# Designing a minibinder against peroxisomal-coenzyme A synthetase

A phenylalanine in a helix near the end of the target chain marks this site on peroxisomal-coenzyme A synthetase. It belongs to a nonpolar patch, beside which lies a helix bearing alanines and acidic side chains.

Target sequence: MHGVRDKQGRGLSGRLKELINRGGEKISPLEVDGALLAHPWVAEAVSFGAPDPKYGEVVAAAVVLKEGWEGAFEGADEAAKEAAAVESIREATGKVLSGFKVPGKGLLFVTKALPKGATGKVQRRHMPAAFLGDKA

Starting binder, 63 residues: QRLTLEDLTPEQREELRKKVNKKIKKYDLKDPYAKSRIVYFLYRKGFELKEAYKIVRQYIKEQ

Backbone model:
Amino acid sequence: MHGVRDKQGRGLSGRLKELINRGGEKISPLEVDGALLAHPWVAEAVSFGAPDPKYGEVVAAAVVLKEGWEGAFEGADEAAKEAAAVESIREATGKVLSGFKVPGKGLLFVTKALPKGATGKVQRRHMPAAFLGDKA
Amino acid sequence: QRLTLEDLTPEQREELRKKVNKKIKKYDLKDPYAKSRIVYFLYRKGFELKEAYKIVRQYIKEQ
């Protein structure tokens, strides 16, 4: 880009379009991603805004889990393991973030891979359509 | 008090099965995110998260 620079060098996590706006509270997706990634089972994480009738948007996220995460759930069926993983990640995240920043129980998606755009990059703007479908 | 399948009458279960099967066809199970969308749909209808995963897994198997 000729003649135009961001003097602060920030690809800001705080771009207005990228913030999750929960009832007027601006939530940084990068802050949420970092908290999710701190969980020992989480290999990849992307948070995003999900539509909400009360708040306009609420926090949602998708995570890819590291291989071997299932070892903590002896004897449980697959559905029980997935639900328990969601609860473990939400509990750990709630210890380091305010509760309104924690992805909701039905809004933390476990997946084998995050969607990638034509450039091969994960782009946050594509997550709602991928995980929420037409209601995104 | 979130729902399980046991809370539904047989008629309600059949209606749910039809709706879920329609979404399975709509989203195409080759799409790796189809499962997530159907779990989200069931959770919004009031099902427990564990139950939503179980329903989706069961109905996908029946295809």

All structures and binding effects described here are computed, not measured. Each round mutates the parent, meaning the best binder so far.

## Round 1

What does Y33D+R44Q, in the binder's second helix, do?

Result: The pair is predicted to impair binding strongly. In the parent, Y33 hydrogen-bonds to the backbone of target A113 and rests on P115, A130 and F131, the phenylalanine introduced above. Binder R44 touches target K135. The variant has no reliable pose, and neither mutation can be blamed individually.

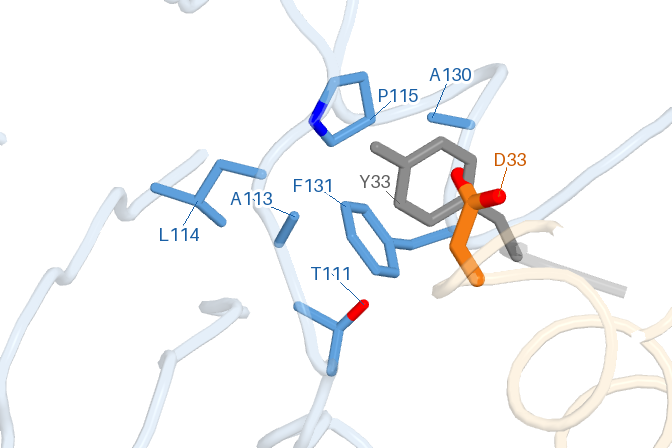
Y33D near target A113, P115 and F131, with the old side chain gray, the new one orange and target residues blue. Dashes in these pictures mark polar contacts in a single prediction; only those that persist from model to model count as bonds in the text.

## Round 2

How does K50D, a charge reversal in the binder's third helix, fare?

Result: It is predicted to be deleterious. The parent's lysine lies against target A80. The variant's placement is uncertain, but aspartate may be repelled by the target's nearby acidic residues.

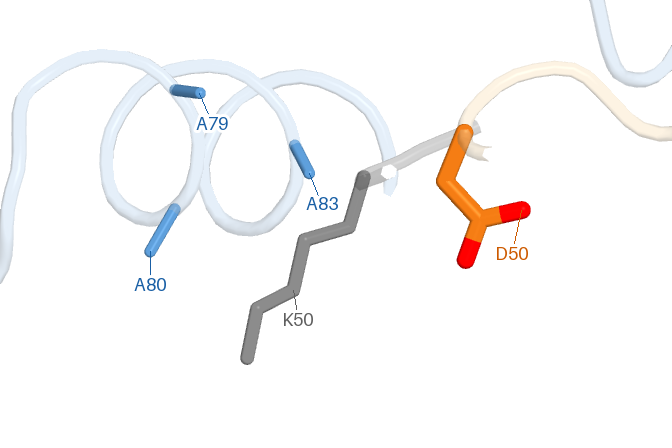
K50D beside target A79, A80 and A83.

## Round 3

What follows from Y33F+K35L, both in helix 2?

Result: Together they are predicted to impair binding. Phenylalanine lacks the hydroxyl that bonds to target A113, and leucine cannot replace the salt bridge from binder K35 to target E82. No dependable pose emerges, and either loss could matter.

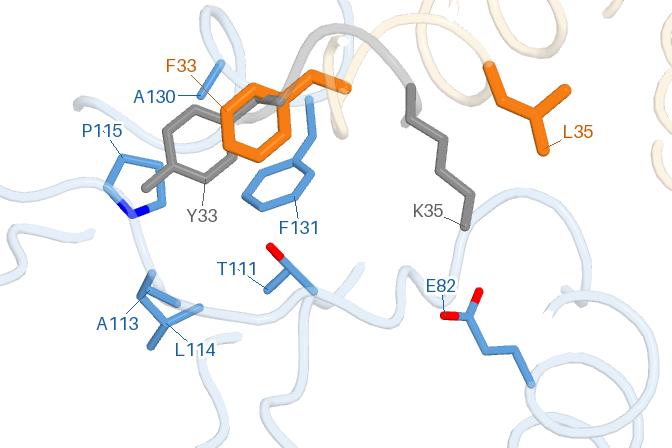
Y33F+K35L with target E82, A113, P115 and F131.

## Round 4

What is the effect of Y33N+S36G?

Result: The combination is predicted to be strongly deleterious, and its binding geometry is unresolved. In the parent's second helix, S36 sits against target F109 and F131, while Y33 also covers F131. Shrinking both may uncover this patch, and glycine could loosen the helix.

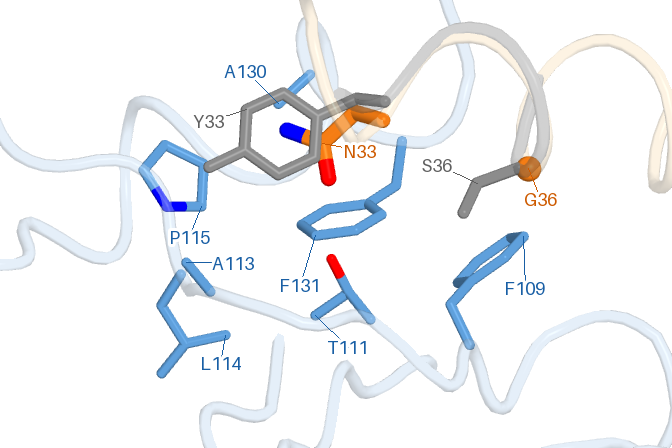
Y33N+S36G laid onto the parent's pose, near target F109, P115 and F131.

## Round 5

How does Y53W, in helix 3, affect binding?

Result: It is predicted to impair binding severely. The parent's tyrosine lies across target A79, E82 and A83. The variant cannot be placed with confidence, perhaps because tryptophan is too broad for that close fit.

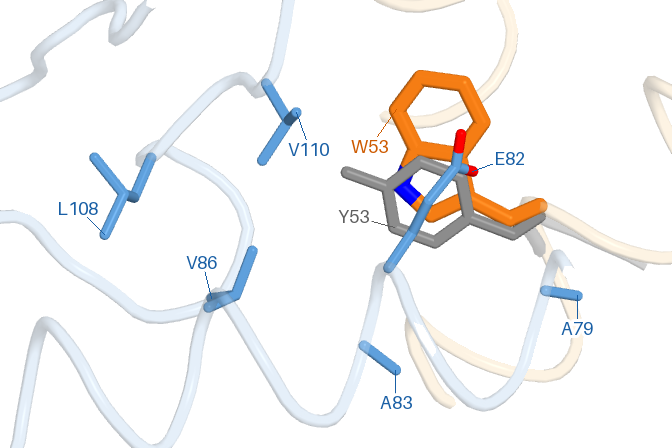
Y53W overlaid on the parent's pose, beside target A79, E82 and A83.

## Round 6

What about the same substitution in helix 2, Y40W?

Result: It is predicted to be deleterious. Binder Y40 nestles against target L107, F109 and L132. Tryptophan suits such nonpolar neighbours chemically, so shape may be the problem, though there is no trustworthy pose to confirm this.

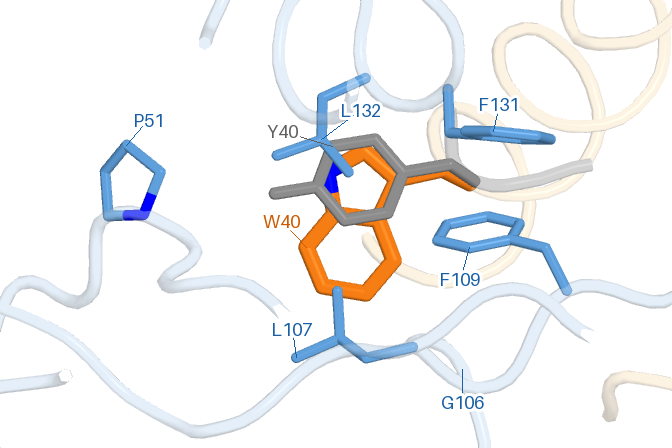
Y40W laid onto the parent's pose, among target L107, F109 and L132.

## Round 7

What happens with L49N, in helix 3?

Result: This mutation is predicted to impair binding. The parent's leucine contacts target A83, V86 and K105. Asparagine's contacts are uncertain, but its polar amide probably matches this largely nonpolar spot less well.

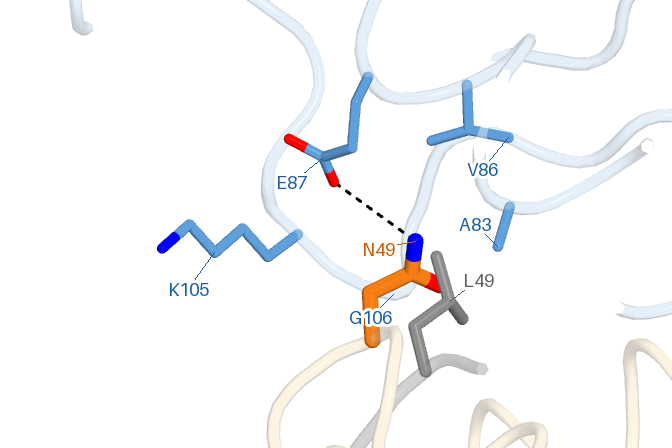
L49N near target A83, V86 and K105.

## Round 8

How does K26Q+Y40F compare with the parent?

Result: It is predicted to be deleterious, with no settled pose. K26Q, in helix 1, removes the charge that pairs with target D134. Y40F keeps the ring that met target L107, F109 and L132 but drops its hydroxyl. The two effects cannot be separated.

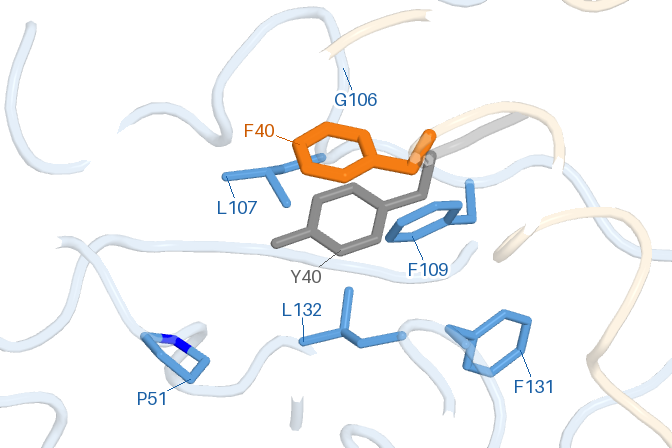
Y40F overlaid on the parent's pose, with target L107, F109 and L132.

## Round 9

What does an aromatic ring do at binder position 49, in L49Y?

Result: Tyrosine is predicted to impair binding, and its contacts cannot be assigned reliably. Taken with L49N, this suggests that the surface around target V86 prefers a side chain both compact and nonpolar.

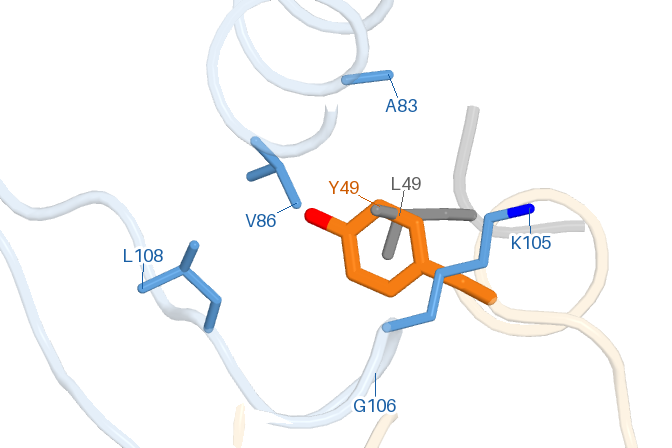
L49Y beside target A83, V86 and K105.

## Round 10

What comes of R37M, in helix 2?

Result: It is predicted to be highly deleterious, leaving the pose uncertain. The parent's arginine hydrogen-bonds to the backbone of target A129 and A130 and lies along A130, F131 and G133. Methionine offers a flexible chain but cannot donate those bonds.

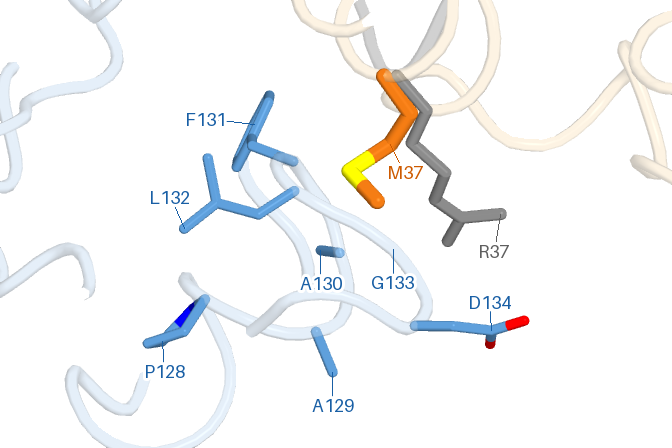
R37M laid onto the parent's pose, near target A129, A130 and F131.

## Round 11

How does a branched side chain fare there, in R37L?

Result: Leucine is predicted to impair binding strongly, again without a reliable pose. Both nonpolar replacements point to the same inference: arginine's hydrogen bonds to the target backbone supply something that packing cannot.

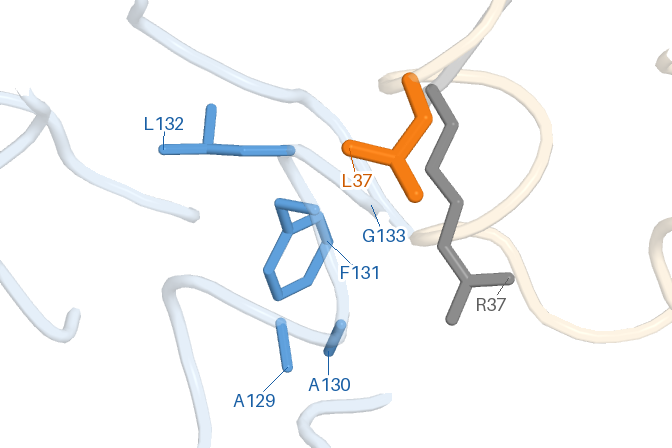
R37L overlaid on the parent's pose, beside target A129, A130 and F131.

## Round 12

What does Y33R do on its own?

Result: It is predicted to be strongly deleterious. The variant has no well-defined placement, and arginine probably cannot reproduce the ring's fit against target P115 and F131. The milder loss with phenylalanine agrees, though that variant carried a second mutation. The starting design remains the parent.

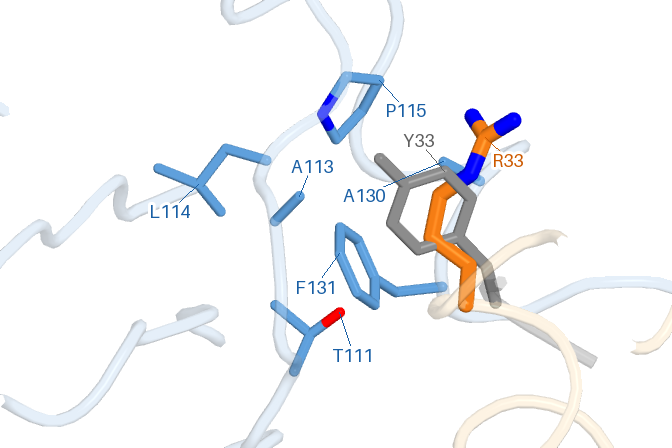
Y33R with target A113, P115 and F131.

## Round 13

What is the effect of Y43S, in helix 2?

Result: It is predicted to improve binding greatly, and the variant becomes the parent. Tyrosine pressed against target K105 and G106, whereas serine only grazes G106. Binder R37 also gains contact with target L132. The bulky ring may have kept the helix from settling onto the target.

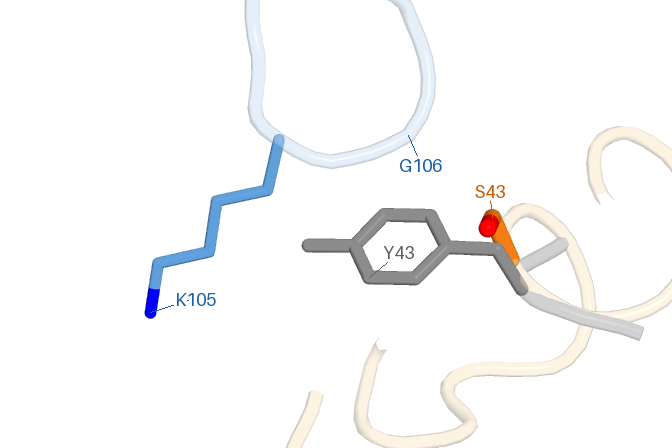
Y43S beside target K105 and G106.

## Round 14

How does K54R, in helix 3, change matters?

Result: It is predicted to be beneficial and is carried forward with Y43S. Arginine keeps lysine's contact with target A79 and adds a salt bridge to target D77, plausibly through its longer reach.

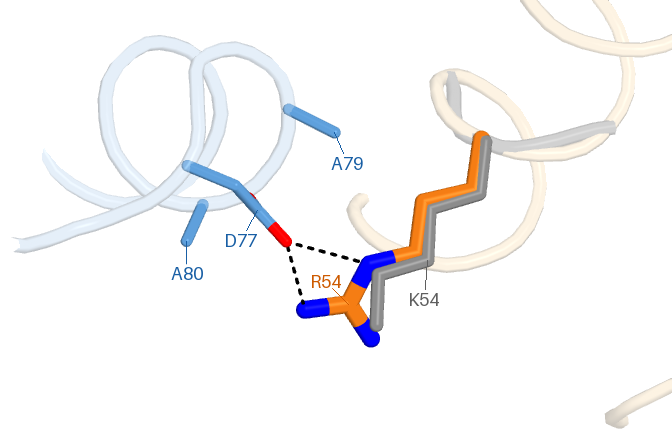
K54R near target D77, A79 and A80.

## Round 15

What happens with R57S, further along helix 3?

Result: Serine is predicted to impair binding sharply and is not kept. The parent's arginine leans on target E78 and forms a salt bridge with E82. Serine, short and uncharged, makes no lasting contact with the target.

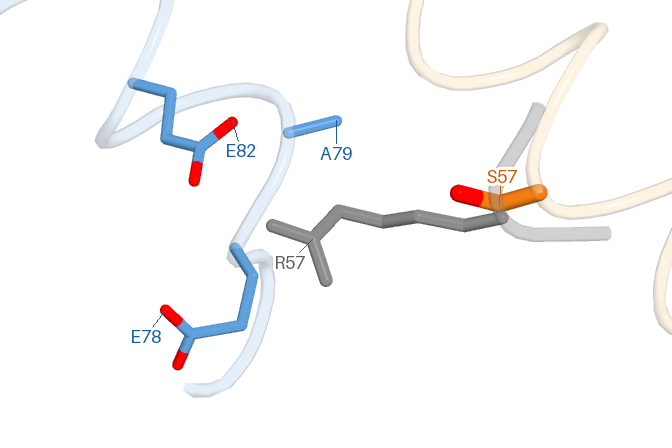
R57S with target E78, A79 and E82.

## Round 16

What does the charge-preserving R57K do?

Result: It is predicted to be strongly deleterious, so the parent stands. Lysine merely brushes target E78 and loses the bridge to E82, although binder L49 picks up contact with target K105. Arginine's reach and forked tip appear to matter beyond its charge.

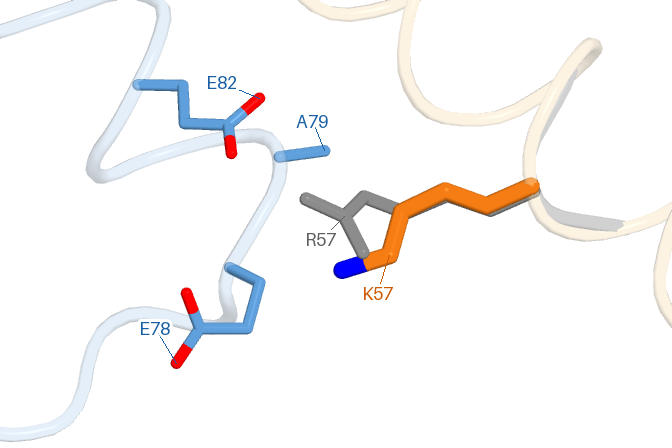
R57K beside target E78, A79 and E82.

## Round 17

How does S36H+K50Y, spanning helices 2 and 3, fare?

Result: The pair is predicted to improve binding, and both are kept. Histidine retains serine's contacts with target F109 and F131, and it also touches and hydrogen-bonds to T111. Where lysine met target A80 and A83, tyrosine covers A79 and A80 and hydrogen-bonds to D77. Elsewhere, binder Y33 gains packing against target A113, while binder L49 loses target A83. Either mutation, or both, could account for the gain.

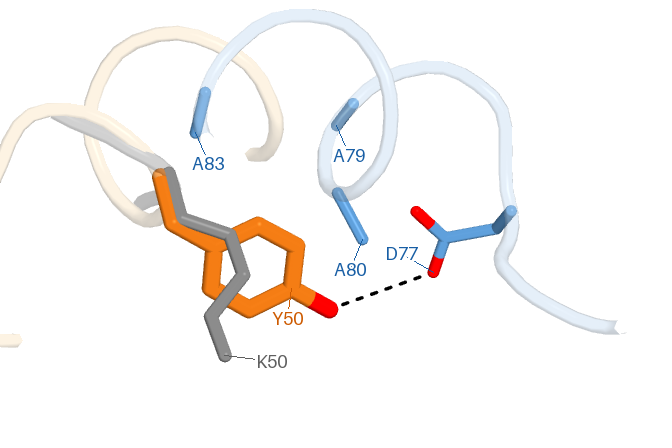
K50Y near target D77, A79, A80 and A83.

## What the target wants

The best design carries S36H+Y43S+K50Y+K54R and is predicted to bind far better than the start, with a confidently modelled interface.

Final sequence: QRLTLEDLTPEQREELRKKVNKKIKKYDLKDPYAKHRIVYFLSRKGFELYEAYRIVRQYIKEQ

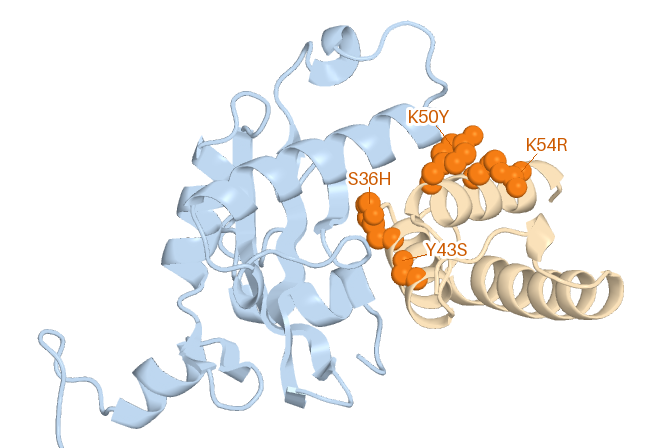
The final complex, with the target pale blue, the binder pale orange and side chains that differ from the start as orange spheres.

On the binder's second helix, the predictions favor tyrosine at 33 and arginine at 37, each combining contact with target F131 and hydrogen bonding to the target backbone. They also favor tyrosine at 40, against target L107, F109 and L132, and a small serine at 43.

On the third helix, they favor leucine at 49 against target V86, tyrosine at 53 over target A79 and A83, and arginine at 57 to pair with target E82. Arginine at 54 is predicted to help when introduced, although its salt bridge is not among the final contacts. Histidine at binder position 36 and tyrosine at 50 are supported only as a pair.

The predictions disfavor tryptophan at binder positions 40 and 53, asparagine or tyrosine at 49, aspartate at 50, loss of the ring at 33, nonpolar replacements at 37, and shorter side chains at 57, even one of the same charge.